# Shaping a nanobody against an Acinetobacter DUF1905 protein

The target is a DUF1905 domain-containing protein from Acinetobacter, and the sequence used may cover just one domain.

Target sequence: MIDNERQFSVESTVQRYSGAGGWHYVIVPKKQAMEIKNYLLQRQSWGLISVTVTVGQSVWKTSIFPDKQSEGYLLPLKAEIRNKEKIYLGDSILFSIALSV

Starting nanobody: QVQLQESGGGLVQAGGSLRLSCTTSGFTFGDSLLSWFRQAPGEEREFVGAIVVPVGYTDYADSVKGRFTISRDNAKNTFYLQMNSLKTEDTAVYYCAKGNDYAGYNRPGEMNYWGQGTQVTVSS

Backbone model:
């Protein structure tokens, strides 16, 4: 079996959730979210989606989850990654998301 | 030190309700993804549900959808499992758990920290 890893490249602006915690995230926009959703239909995987994310020199595992407002996904940016990559609120960043098959 | 402590287990009749609590310390609660698992005797630990604390998004195993609800109280560093319409097959030791990241939230082998567990027994 050939191991097919699907990757999605996204450029998005770093935001902070205004509710609790001061939590930072980026949006996977609707277009790429639909590509991810279509890929996952063959696997019948919905809700929180486990991914590997690459930003700059950092690679880490996390989950993305649906965002009703954008019709995309929210990708959390934990403080450790932001500190290492010098990522701040309002920055536009390029990241890639890998889904394991 | 990351610590998780369950409470609220007990004996309940089928059709009844029970609320479990998991009090946490040693990490930033507001930035966490936290999970509930359960284990019946002789079985592997099974995913029950999880909450993404900062936004309140929840996910549940199919076997408990519509009956169980997860919530949180950021001021108390505590999240809850409200169990309604309980069935005898819900009898298990219930655990709260946390991984080092958001990945694998529904797989026991991906969890790094576990509570000691609380027994829930549902009688017919």
């Amino acid at each position: 079996m050939i191991d097919n890893e699907r990757q999605f490249s996204v450029e998005s602006t770093v935001q902070r959730y205004s509710g609790a915690g001061g939590w930072h995230y980026v949006i996977v926009p609707k277009k790429q979210a639909m590509e991810i959703k279509n890929y996952l239909l063959q696997r019948q995987s919905w809700g929180l989606i486990s991914v590997t994310v690459t930003v700059g020199q950092s690679v880490w595992k996390t989950s993305i989850f649906p965002d009703k407002q954008s019709e995309g996904y929210l990708l959390p940016l934990k403080a450790e990654i932001r500190n290492k990559e010098k990522i701040y609120l309002g920055d536009s960043i390029l990241f890639s998301i890998a889904l394991s098959v | 030190q990351v610590q998780l402590q369950e409470s609220g287990g007990g004996l309940v009749q089928a059709g009844g309700s029970l609320r479990l609590s998991c009090t946490t310390s040693g990490f930033t609660f507001g930035d966490s993804l936290l999970s509930w698992f359960r284990q019946a005797p002789g079985e592997e630990r099974e995913f029950v549900g999880a909450i993404v604390v900062p936004v309140g998004y929840t996910d549940y195993a199919d076997s408990v959808k519509g009956r169980f609800t997860i919530s949180r109280d950021n001021a108390k560093n505590t999240f809850y499992l409200q169990m309604n319409s309980l069935k005898t097959e819900d009898t298990a030791v219930y655990y709260c758990a946390k991984g080092n990241d958001y990945a694998g939230y529904n797989r026991p082998g991906e969890m790094n920290y576990w509570g000691q567990g609380t027994q829930v027994t549902v009688s017919s």

The site spans target strands carrying K61, T62, S63, F65, P66 and P76, and loops carrying Y17, W23, L48 and K78. At the start, the binder's CDR1 touches W23, its CDR2 lies against the aromatic residues and L48, and its CDR3 reaches the K61 to S63 strand. Numbering is sequential along each chain and follows no antibody scheme.

All structures and outcomes here come from computational prediction, and none is measured. Each round modifies the working design, the best sequence so far.

## 1. D31N and Y57L

By the model's reckoning, the D31N, Y57L variant is a weaker binder than the starting design. In the binder, D31 of CDR1 rests on target W23, and Y57 of CDR2 lies against target L48, F65 and P66. The variant cannot be placed reliably, so its contacts are unknown. Leucine may cover that patch less well than a ring, but either replacement could be responsible, and neither is kept.

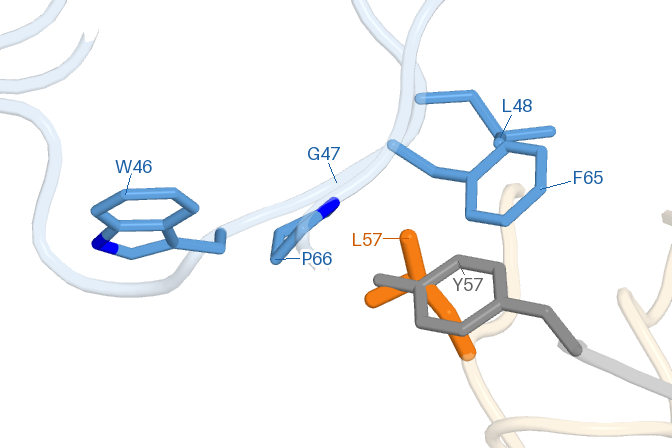
Y57L near target L48, F65 and P66, with the old side chain gray, the new one orange and target residues blue. Only one of the repeated predictions is pictured each time, with dashes for its possible hydrogen bonds; only those that persist from model to model count as bonds in the text.

## 2. V55P and Y102F

V55P with Y102F is classed as reducing predicted affinity. V55 in CDR2 sits among target Y17, W23 and F65. Y102 in CDR3 hydrogen-bonds to target W23, touches T62 and P76, and bonds through its backbone to S63. Proline constrains a loop and phenylalanine lacks the hydroxyl, so both are plausible costs, though no dependable structure emerges. The starting design stays.

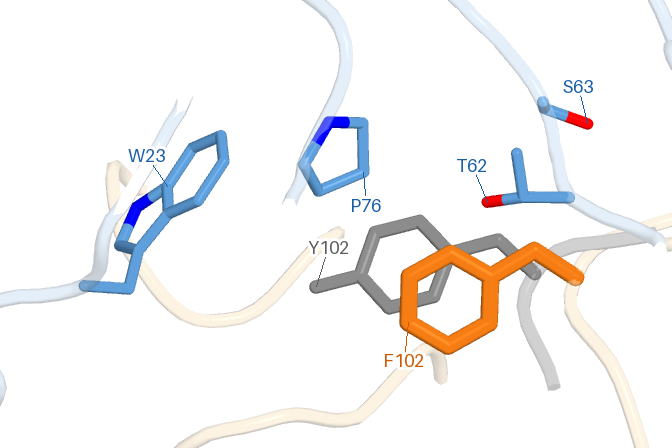
Y102F beside target W23, T62, S63 and P76.

## 3. G30L and A103N

With G30L and A103N installed, the nanobody is predicted to be a far superior binder. G30 in CDR1 has no lasting contact, whereas leucine grazes the target loop at G19, A20 and G21. In CDR3, N103 keeps alanine's contact with target K61 but loses T62. Nearby, binder D101 gains a salt bridge to target K78. That charge pair may explain much of the gain, although neither replacement can be credited alone. Both enter the working design.

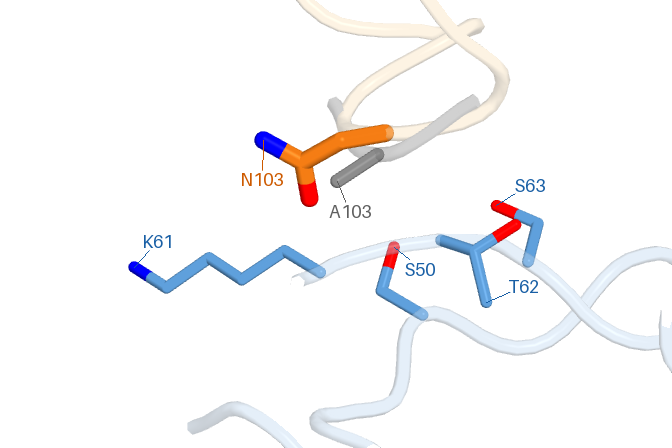
A103N beside target S50, K61, T62 and S63.

## 4. D59T and G104L

In silico, the affinity of the D59T, G104L variant declines sharply. Binder position 59 in CDR2 touches target L48 as either residue. G104 in CDR3 brushes target S63, while leucine there finds no stable partner. These small differences do not explain so large a loss; perhaps the aspartate's charge or the glycine's flexibility matters. Both replacements are dropped.

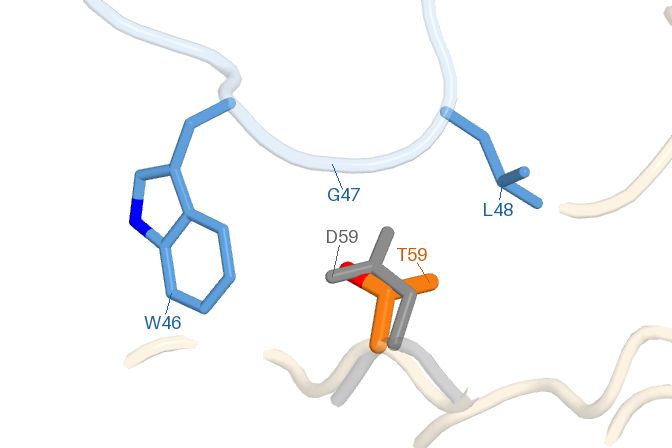
D59T beside target W46, G47 and L48.

## 5. D31F and Y102N

The model reckons the D31F, Y102N variant a far weaker binder than the working design. Both original residues lean on target W23, and the variant has no trustworthy placement. Asparagine is probably too short to span target W23, T62 and P76 as tyrosine does, and phenylalanine may crowd W23. The working design is unchanged.

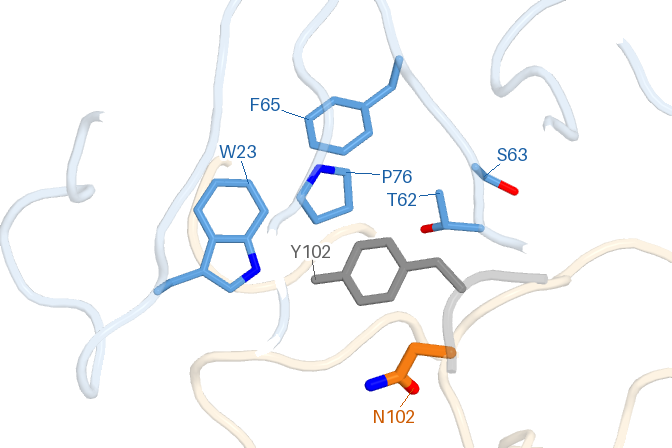
Y102N laid onto the earlier design's pose, near target W23, T62, S63 and P76.

## 6. V55P

V55P alone is classed as strongly reducing predicted affinity. Proline still touches target Y17 and W23 but loses valine's contact with F65. Its binder neighbours also shift: P54 reaches target Y17, and Y57 leaves target L48, touching L74 and hydrogen-bonding to D67. A second consecutive proline seems to reshape CDR2 in a way the new contacts cannot repay. Valine stays.

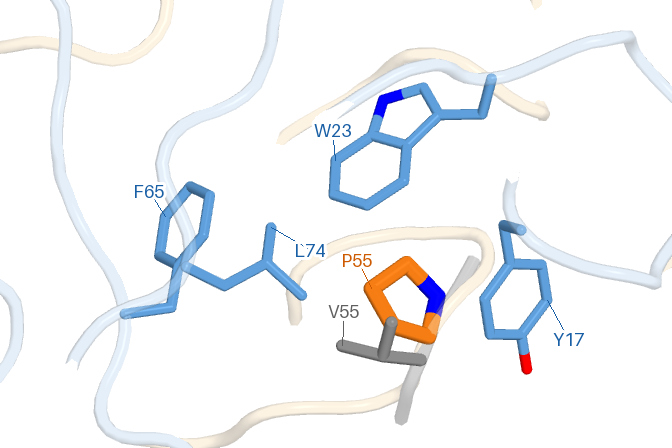
V55P among target Y17, W23, F65 and L74.

## 7. L33W and V55Y

With L33W and V55Y installed, the nanobody is expected to be a far inferior binder. L33 in CDR1 only skims target L48, whereas tryptophan meets W23, L48, S63 and F65. Y55 keeps valine's partners and adds target L74. However, binder D31 loses target W23, and binder Y102 loses both its hydrogen bond to W23 and its contact with T62. The larger rings appear to displace more valuable interactions, and neither is kept.

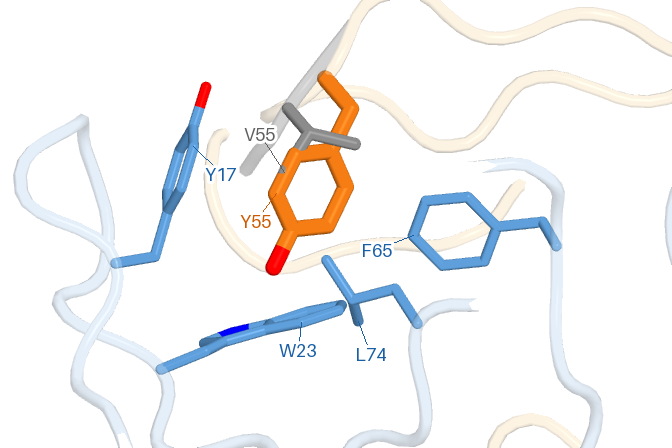
V55Y among target Y17, W23, F65 and L74.

## 8. Y57V

In silico, the Y57V variant's affinity falls far below that of the working design. Tyrosine covers target L48, F65 and P66, and with valine no reliable complex is found. This single replacement suggests that hydrophobic character is not enough here, and that the patch needs more reach or a flat ring. Tyrosine stays.

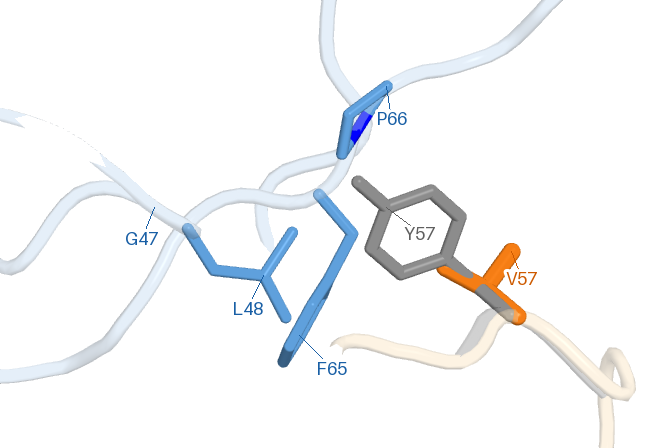
Y57V beside target G47, L48, F65 and P66.

## 9. Y57F and N103P

By the model's reckoning, the Y57F, N103P variant binds far more weakly. Beforehand, binder Y57 covers the target patch around F65 and binder N103 touches target K61; afterwards the arrangement is uncertain. Phenylalanine removes only a hydroxyl, while proline may distort CDR3 right beside Y102, so the hydroxyl cannot be assumed essential. Neither is carried forward.

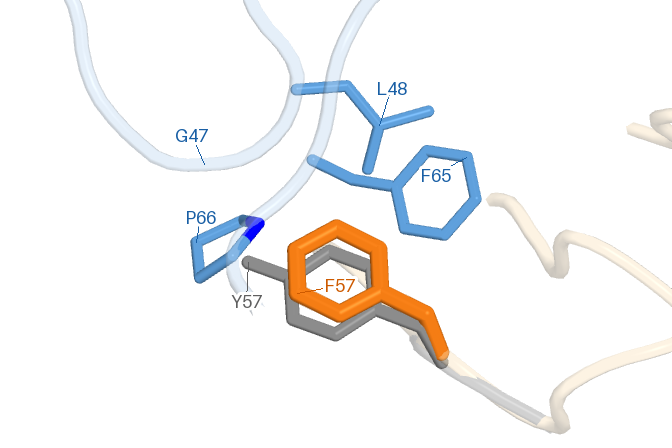
Y57F laid onto the earlier design's pose, near target L48, F65 and P66.

## 10. N100A

N100A is classed as enhancing predicted affinity. Neither asparagine nor alanine at this CDR3 position holds a contact with the target, so direct contacts offer no explanation. Alanine may help the loop present the adjacent D101 and Y102. N100A joins the working design.

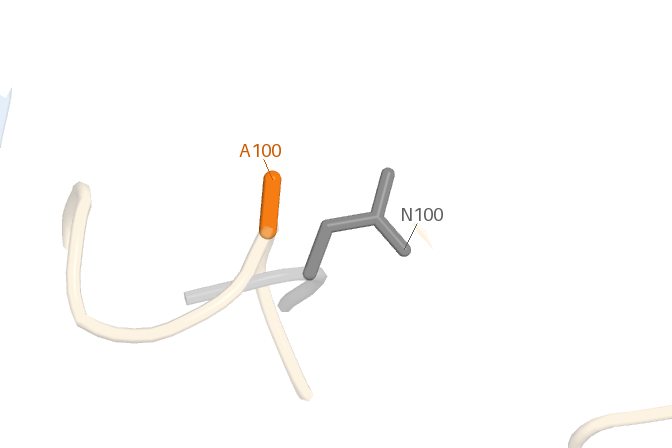
N100A, with no target residue close enough to be drawn.

## 11. P54A and D101G

With P54A and D101G installed, the nanobody is predicted to be a much poorer binder. Alanine at CDR2 position 54 still touches target W23, but glycine at 101 gives up the salt bridge to target K78. Hydrogen bonds also vanish from binder D31 to target W23, from binder D59 to the target L48 backbone, and between the backbones of binder Y102 and target S63. Lost charge and looser loops may both contribute, and the pair is discarded.

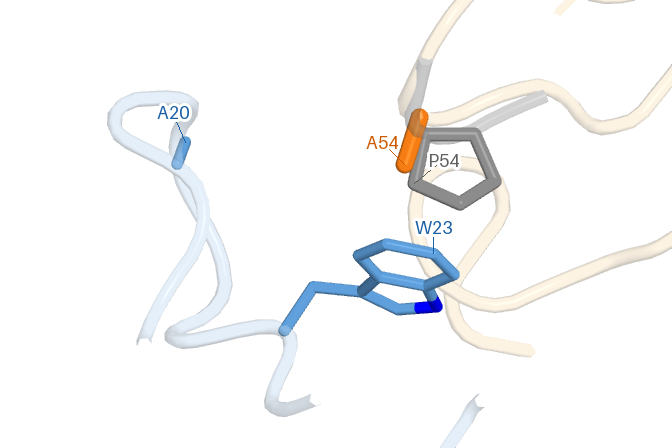
P54A beside target A20 and W23.

## 12. V55M and Y102H

In silico, the affinity of the V55M, Y102H variant drops steeply. Both original residues contact target W23, and the new contacts cannot be assigned with confidence. Methionine is longer and more flexible than valine, while histidine has less reach than tyrosine, so either could upset the fit around that ring. The working design stands.

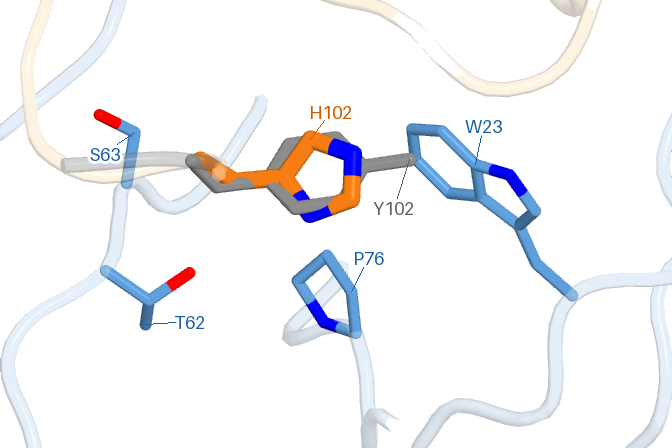
Y102H beside target W23, T62, S63 and P76.

## 13. Y102F and N103D

The model rates the Y102F, N103D variant a far weaker binder. F102 keeps the backbone bonds to target S63 and the contact with P76, but loses W23 and T62. Binder D31 also loses its hydrogen bond to W23, while D103 still touches target K61. This points to the tyrosine hydroxyl, though a new negative charge near binder D101 could also hurt. Neither is kept.

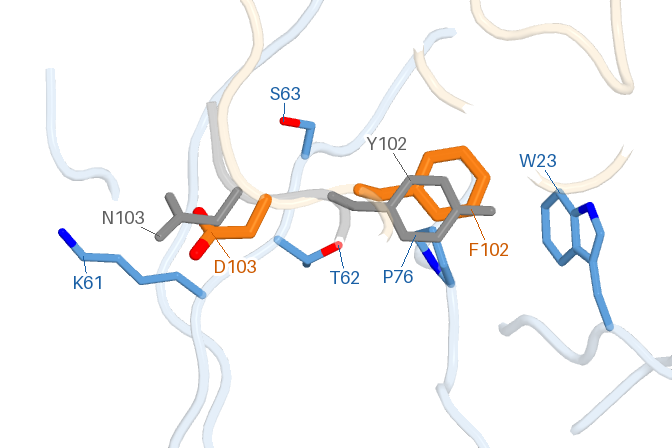
Y102F and N103D near target W23, K61, T62, S63 and P76.

## 14. V55P and Y102F

V55P with Y102F, now on a design carrying G30L, N100A and A103N, is classed as strongly reducing predicted affinity. As in round 2, no dependable complex emerges. The intervening gains apparently cannot offset disturbing both valine's fit among the target's aromatic rings and tyrosine's bond to target W23. The pair is dropped.

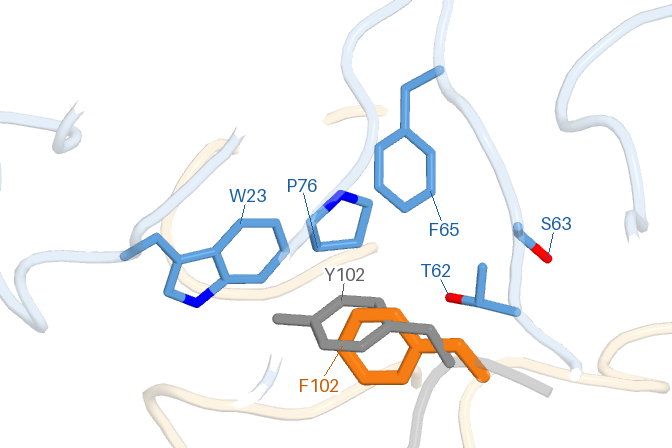
Y102F near target W23, T62, S63, F65 and P76.

## 15. N112D

With N112D installed, the nanobody is expected to be a far inferior binder. Neither residue at this CDR3 position engages the target. Elsewhere, binder D101 adds packing against target K78, and binder D31 loses its hydrogen bond to target W23. The added charge may alter the loops indirectly, but the contacts hardly explain the size of the loss. Asparagine stays.

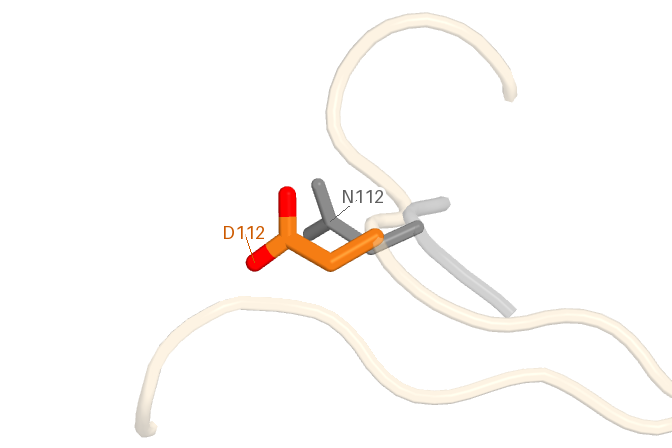
N112D, with no target residue near enough to be shown.

## 16. N103A and Y105F

In silico, the affinity of the N103A, Y105F variant improves over the working design. Binder position 103 returns to alanine and still touches target K61. F105 in CDR3 stays against target L48 but loses tyrosine's hydrogen bond to its backbone, suggesting that the ring suffices here. The gain cannot be assigned to either replacement, and both are kept. The salt bridge to target K78 survives, so it does not require N103 in this design.

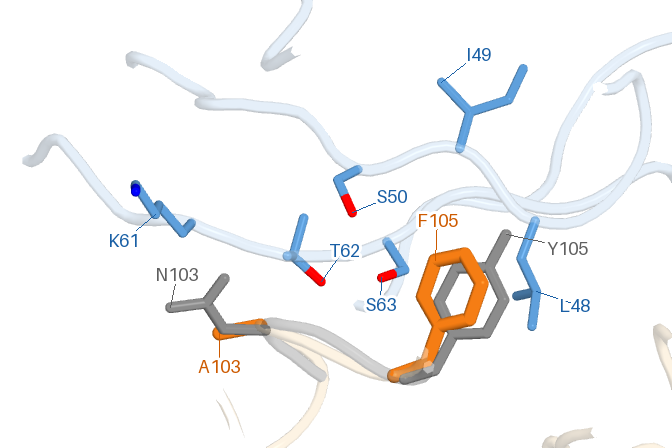
Y105F and N103A near target L48, S50, K61 and S63.

## What the target wants from a binder

The best design carries G30L, N100A and Y105F. It is predicted to bind far better than the start, with a confidently modelled interface.

Final sequence: QVQLQESGGGLVQAGGSLRLSCTTSGFTFLDSLLSWFRQAPGEEREFVGAIVVPVGYTDYADSVKGRFTISRDNAKNTFYLQMNSLKTEDTAVYYCAKGADYAGFNRPGEMNYWGQGTQVTVSS

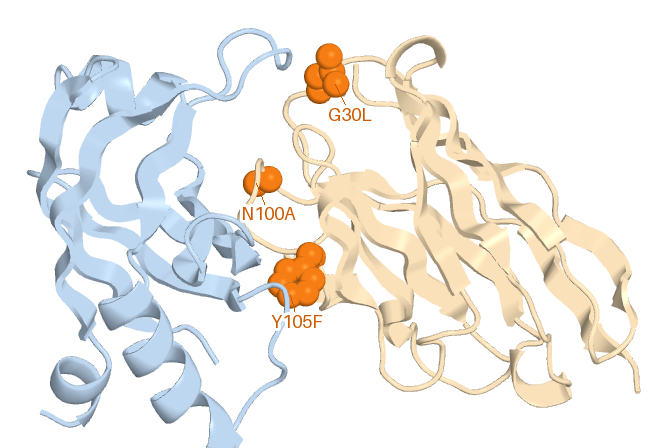
The whole final complex, with the target pale blue, the binder pale orange and side chains that differ from the start as orange spheres.

The predictions favor surrounding target W23 with binder D31, P54, V55 and Y102. Position 55 suits a compact, branched hydrophobic residue that also meets target Y17 and F65. Position 102 appears to need tyrosine's ring and hydroxyl, although every replacement there comes paired with another.

Around target L48, they favor tyrosine at binder position 57, aspartate at 59 to bond with the target backbone, and a ring at 105, where phenylalanine serves. Binder D101 supplies the negative partner for target K78. Leucine at 30 and alanine at 100 and 103 complete the preferred design, though only A100 is tested alone.

The predictions disfavor proline at binder position 55, valine at 57 and aspartate at 112, as well as large rings at 33 and 55 together. Extra contacts seem to be a poor trade when they disturb those already made with target W23 and L48.